A nanobody against a Thermoactinomycetaceae peptidyl-prolyl cis-trans isomerase

Covering nonpolar side chains releases water, but burying their charged neighbours without partners is costly. This was the problem posed by a site on a peptidyl-prolyl cis-trans isomerase from Thermoactinomycetaceae, where aromatic and aliphatic residues lay among charged loops. All structures and binding effects described here were inferred by computation, not observed.

The target sequence: MEAIILITGKVNHTVTLDPTLWIFDERRFEMKEYFPDIDGLGMEFAPFLAHAEPQVDADHVVLHQQDGTQIPLSLKAAQQAILQFAEQGKPIGSDGPALFYLNDGSHRNQPIGSIRKVEVK

The starting nanobody: QVQLVESGGGLVQAGGSLRLSCVVSGSIPSDISIGWYRQAPGKQRELVAAIIFEVILYYVDSVKGRFTISKDNAKKTVYLQMNSLKPEDTADYFCNLRDDNRADINVWGQGTQVTVSS

The two are predicted to dock like this:
Amino acid sequence: MEAIILITGKVNHTVTLDPTLWIFDERRFEMKEYFPDIDGLGMEFAPFLAHAEPQVDADHVVLHQQDGTQIPLSLKAAQQAILQFAEQGKPIGSDGPALFYLNDGSHRNQPIGSIRKVEVK
Amino acid sequence: QVQLVESGGGLVQAGGSLRLSCVVSGSIPSDISIGWYRQAPGKQRELVAAIIFEVILYYVDSVKGRFTISKDNAKKTVYLQMNSLKPEDTADYFCNLRDDNRADINVWGQGTQVTVSS
């Protein structure tokens, strides 16, 4: 089973994320650095979004979950997001491959999981 | 502290085989991921094969079917069996250990040179 997340839509480049490889990414950090009550490892979303190169008229994103649920976010909120990819030394389980946390902490107890696509609009 | 020592590199003709070893010593964390990287002159270091979260095997596409990563917990050693070697496999090969619970644990070995002649 591939655990990937696609960045697509109003972008110059489609980007594929494989969170299972982030344990080898030097940009990874301990979630406690930003959210003291959360154990695990995370990555910032902004560099991946920047690699996709959103077009000049893009203003928001839609997160597509595995079950087809769509969650709109402003482009700014997406750029500030933190993605947790490891929990207690293991990959994220049933809500994986990553958990999406908003930087303002509004979803700390209920991060957005099961994301398969981030569509830039 | 954790230390990694690679060995097994050398000069080999195309089509040949080598087995690289990464001996892990010191206070080894219980939840680790170990990867083999390679770096050819003038190129960026590339992840080649890994055991991720102790259970997930990764191989870069160019080595699938030719390279096998494995470990021997009793010997605290991780192996990279390299078969059907090609000149483009020529590089310095590095072992890297990361702790699946701590971002600041990132240990590299000194590397071992693999040269594949045509």

Numbering runs sequentially along each chain, without an antibody scheme, and mutations always refer to the nanobody. Each variant was made from, and compared with, the best design so far, called the parent.

The first variant had serine in place of Gly35, a CDR1 residue that grazed the target's Phe24. It was predicted to bind far worse, and no reliable pose emerged. The absence of a side chain may have left room that the aromatic ring needed.

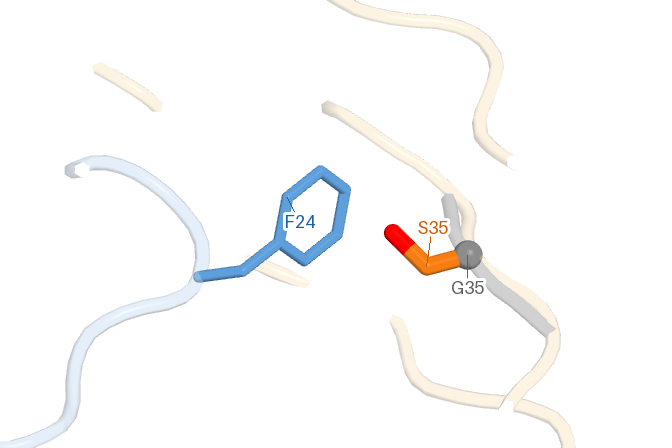
Serine in place of Gly35 beside target Phe24, on the parent's pose, with the old residue gray, the new orange and the target blue. Only one of the repeated predictions is pictured each time, with dashes for its possible hydrogen bonds; the discussion ignores those that don't recur across predictions.

Aspartate in place of Ser33 came with phenylalanine in place of Asp104. The CDR1 serine had rested against the target's Ile23 and Phe24, and the CDR3 aspartate lay near its like-charged Glu30. The pair was expected to reduce affinity sharply, leaving the pose uncertain. A carboxylate against nonpolar residues was a plausible cause, though neither mutation was tested alone.

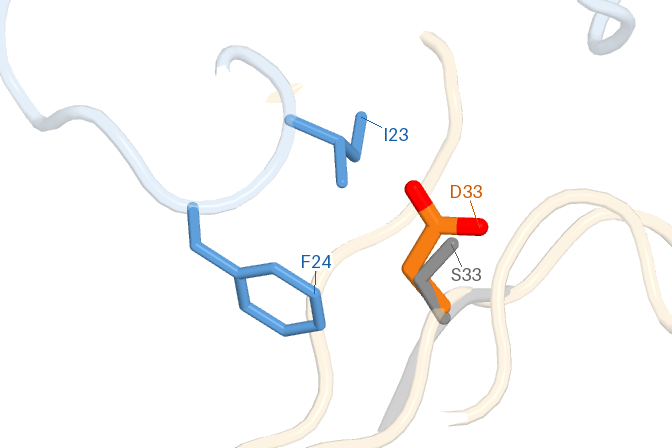
Aspartate in place of Ser33, on the parent's pose, with target Ile23 and Phe24.

Phenylalanine in place of Ile52 enlarged a CDR2 side chain that met the target's Phe24. The modelled interface deteriorated. The ring also reached target Thr20, Leu21 and Ile23, and the nanobody's Asp31 met target Gly89, but Tyr37 and Arg98 of the nanobody lost hydrogen bonds to the Phe24 backbone. The extra bulk may have shifted the fit.

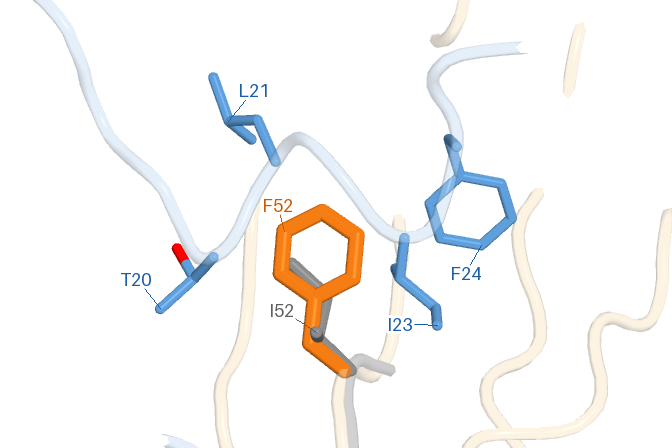
Phenylalanine in place of Ile52, with target Thr20, Leu21, Ile23 and Phe24.

Serine in place of Phe53 removed a CDR2 ring that lay against the target's Ile23, Phe85, Ala86 and the loop from Gly89 to Pro91. Binding was predicted to weaken. The nanobody settled differently, with the serine just brushing target Ser74, which suggested that the ring had helped anchor the original pose.

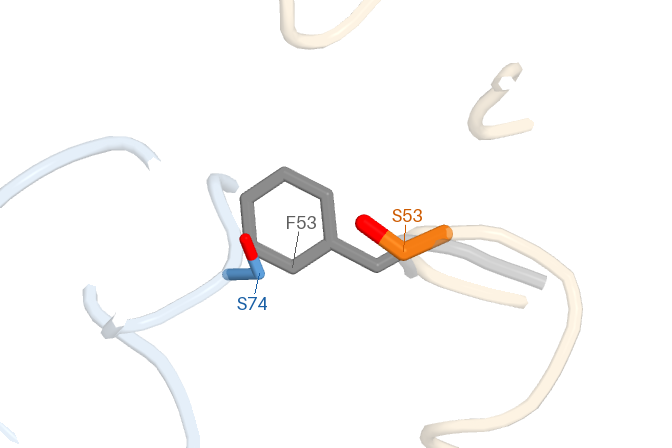
Serine in place of Phe53 near target Ser74, with the parent superimposed on the variant's pose.

One variant combined aspartate in place of Asn96 with glycine in place of Asp99, both in CDR3. The asparagine had lightly touched the target's Phe24, and the aspartate its Ile23, Arg28 and Leu41. The result was far inferior by the score, with no dependable pose. Either a charge beside the ring or a looser loop could have been responsible.

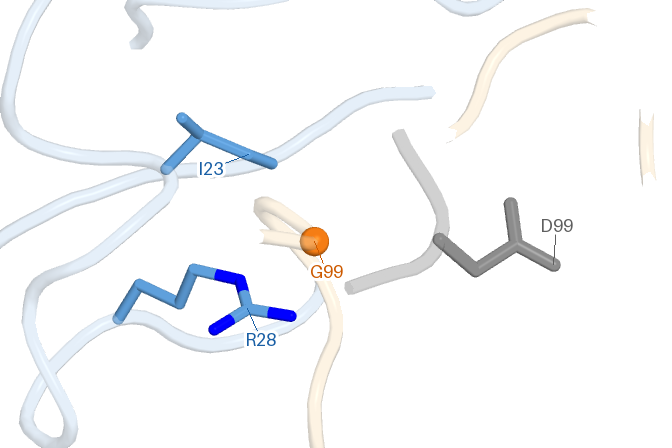
Glycine in place of Asp99, on the parent's pose, with target Ile23 and Arg28.

Phenylalanine in place of Tyr58 accompanied glutamate in place of Asp100. The CDR2 tyrosine had covered the target's Leu21, and the CDR3 aspartate had adjoined its Ile23 and Gly89. This variant was predicted to bind worse. In a different pose, the phenylalanine met target Lys121, while the glutamate lay against target Leu73 and hydrogen-bonded to Ser74. The shift could not be assigned to either mutation.

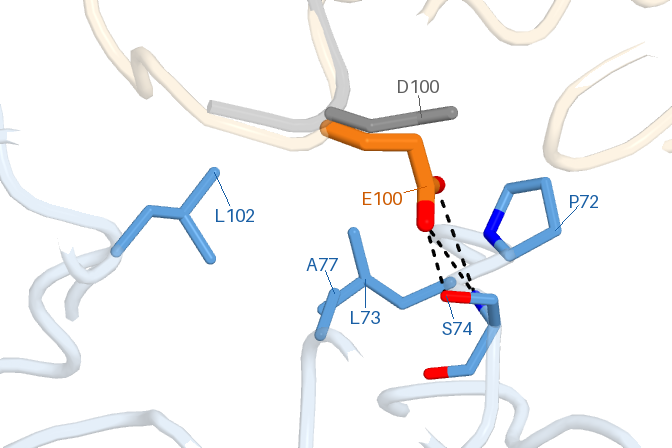
Glutamate in place of Asp100 near target Leu73 and Ser74, with the parent superimposed on the variant's pose.

Glutamine in place of Ala103 and tyrosine in place of Asn106 both enlarged CDR3. The alanine had fitted against the target's Arg28 and Phe29, its backbone hydrogen-bonding to Glu30, whereas the asparagine only skimmed target Glu26. A large loss of affinity was expected, and the complex could not be placed with confidence. Crowding where the backbones met was one possible explanation.

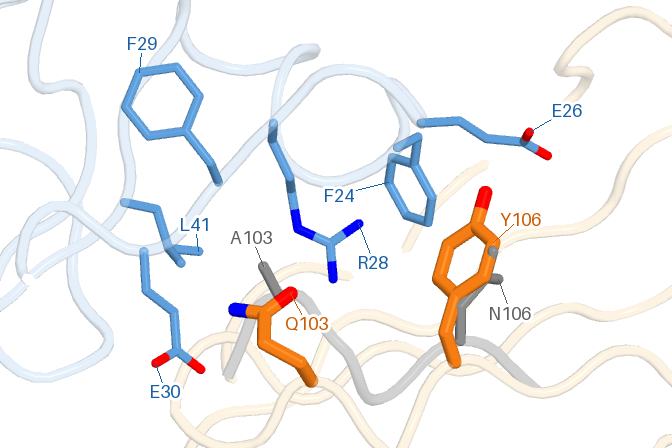
Glutamine in place of Ala103 and tyrosine in place of Asn106, on the parent's pose, with target Glu26, Arg28, Phe29 and Glu30.

Tyrosine in place of Ile52, next to the target's Phe24, was paired with phenylalanine in place of Asp100, next to its Ile23 and Gly89. The modelled interface deteriorated severely, to the point that no pose was trustworthy. This was consistent with limited room for a ring at position 52, although the other mutation may have contributed.

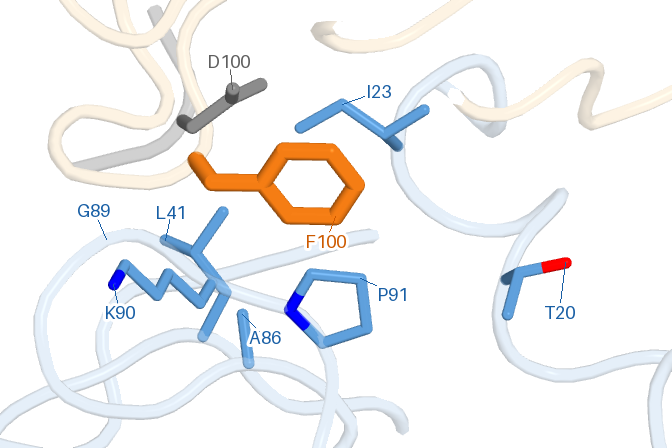
Phenylalanine in place of Asp100, with target Ile23, Leu41 and Gly89.

Serine in place of Asp99 changed a residue at the fringe of the target's Ile23, Arg28 and Leu41. Predicted binding weakened. The nanobody took another pose, in which the serine grazed target Leu73 and Leu102. The aspartate may have shaped CDR3 or offset nearby positive charge, either of which would also fit the earlier variant with glycine here.

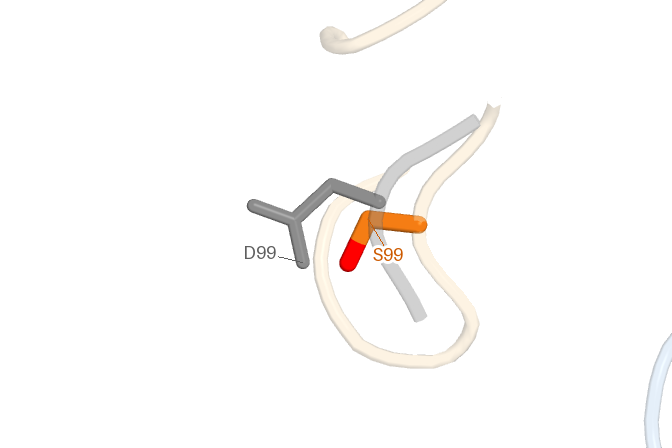
Serine in place of Asp99, with the parent superimposed on the variant's pose and no target residue close enough to draw.

Glutamate in place of Val55 put a charge at a CDR2 position that had no steady contact with the target. The mutation was expected to enhance affinity, and this variant became the parent. The glutamate made no steady contact either. The nanobody's Tyr37 and Arg98 lost their hydrogen bonds to the backbone of target Phe24, and its Asp100 no longer lay against target Ile23. These changes did not explain the gain, though a polar group may have suited an exposed turn.

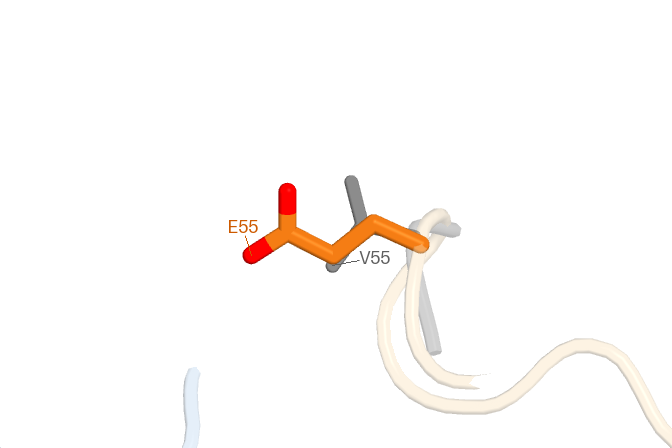
Glutamate in place of Val55, with no target residue close enough to draw.

On this parent, glutamine in place of Gly35, which grazed the target's Phe24, was joined by asparagine in place of Arg98. The CDR3 arginine had lain against that ring, hydrogen-bonded to the backbone of target Ile23 and formed a salt bridge with Glu26, despite the target's nearby Arg28. Binding was predicted to weaken greatly, and no credible pose remained. Asparagine lacked arginine's reach and charge, but a side chain at position 35 might alone have sufficed, as it had with serine.

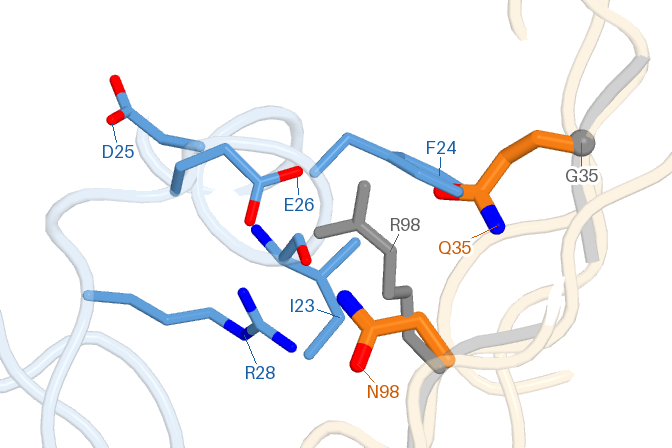
Asparagine in place of Arg98 and glutamine in place of Gly35, on the parent's pose, with target Ile23, Phe24, Glu26 and Arg28.

Glutamate in place of Asp104 lengthened the acid near the target's Glu30. The variant was inferior by the score. The like charges remained close, and the longer side chain may have aggravated their repulsion, but the contacts showed no clear difference.

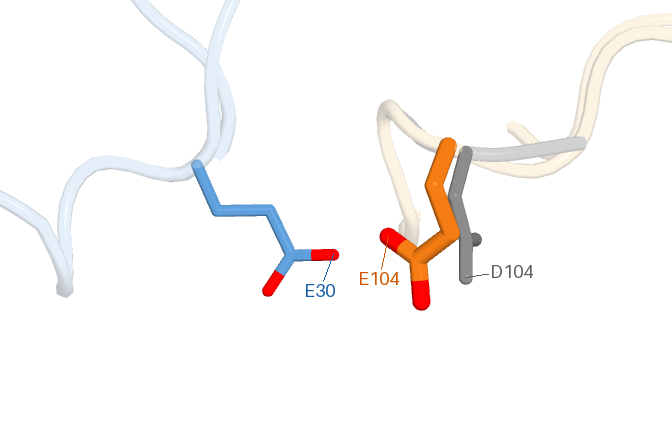
Glutamate in place of Asp104, with target Glu30.

Leucine in place of Ile34 moved a branch point in a CDR1 residue that had only marginal contact with the target's Phe24. The nanobody was predicted to bind much worse and had no well-defined pose. So faint a contact could hardly account for this, and the isoleucine may instead have supported the nanobody's fold.

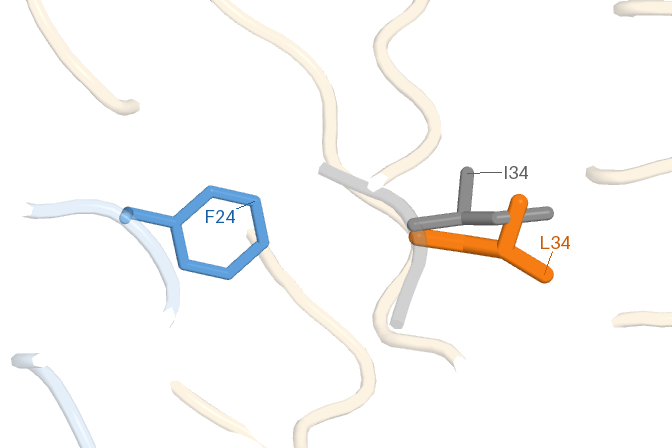
Leucine in place of Ile34, on the parent's pose, with target Phe24.

Proline in place of the same Ile34 constrained the backbone near the target's Phe24. It was expected to reduce affinity. The proline still brushed the ring, and the nanobody's Ile52 gained contact with target Ile23. A structural role for Ile34 again seemed plausible, though the contacts did not reveal why proline cost less than leucine.

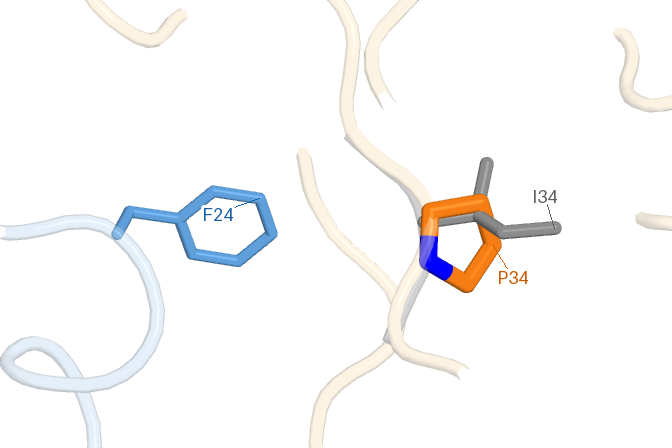
Proline in place of Ile34, with target Phe24.

Valine in place of Ser33, which rested on the target's Ile23 and Phe24, came with tyrosine in place of Asn101, a CDR3 residue hydrogen-bonded to the backbone of target Gly89. The modelled interface deteriorated markedly, and the pose became unreliable. Crowding at position 33, loss of the hydrogen bond, or both could have been the cause.

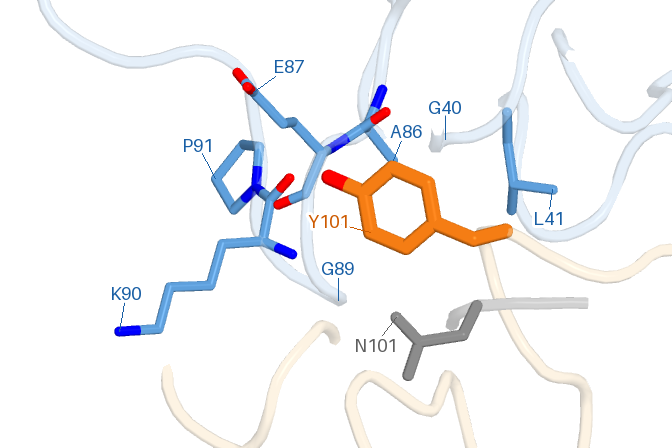
Tyrosine in place of Asn101, on the parent's pose, with target Ala86, Gly89, Lys90 and Pro91.

Asparagine in place of Asp100 was combined with valine in place of Ile105. The aspartate had lain against the target's Gly89, and the CDR3 isoleucine had skimmed its Arg28. The pair was predicted to strengthen binding, and both mutations were kept. The new residues retained those contacts, while the nanobody's Ile56 now met target Glu2. A neutral amide may have been easier to bury against the loop than a carboxylate, but its effect could not be separated from the valine's.

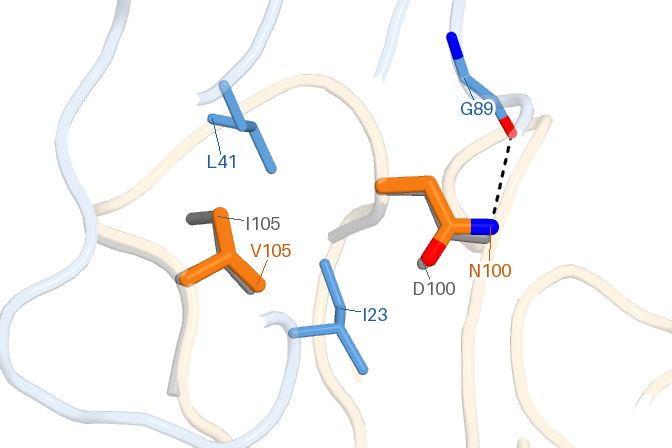
Asparagine in place of Asp100 and valine in place of Ile105, with target Ile23, Leu41 and Gly89.

That variant, carrying Glu55, Asn100 and Val105, was the best overall. It had a confidently modelled interface and was predicted to bind far better than the starting nanobody.

Its sequence: QVQLVESGGGLVQAGGSLRLSCVVSGSIPSDISIGWYRQAPGKQRELVAAIIFEEILYYVDSVKGRFTISKDNAKKTVYLQMNSLKPEDTADYFCNLRDNNRADVNVWGQGTQVTVSS

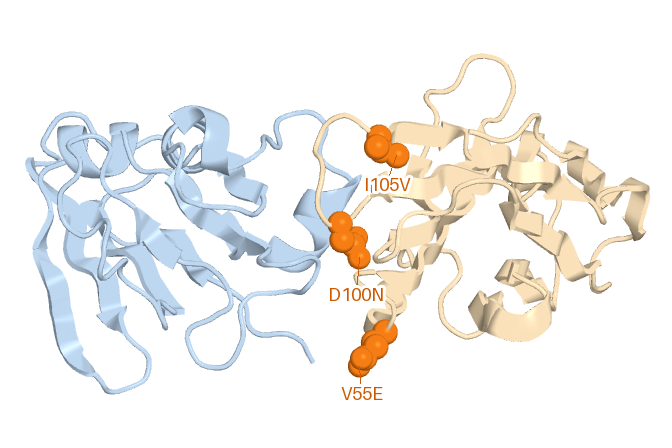
The final complex, with the target pale blue, the nanobody pale orange and the side chains that differ from the start as orange spheres.

The predictions favored a close fit around the target's Phe24, supplied by the nanobody's Ser33, Ile52 and Arg98 and its framework Tyr37 and Leu47, with Ala50 alongside and glycine kept at position 35. They favored an aromatic ring at position 53 against target Phe85, Ala86 and the Gly89 loop. The best model also kept Tyr58 on target Leu21, the salt bridge from Arg98 to target Glu26, and hydrogen bonds from Asn101 to target Gly89 and from the backbone of the small Ala103 to target Glu30, although these positions were changed only in pairs.

The computed gains came at the margins, from glutamate at position 55 and from Asn100 and Val105 together. The predictions argued against a ring at position 52, a longer acid at 104, and replacing Ile34 or Asp99, however slight their contact with the target.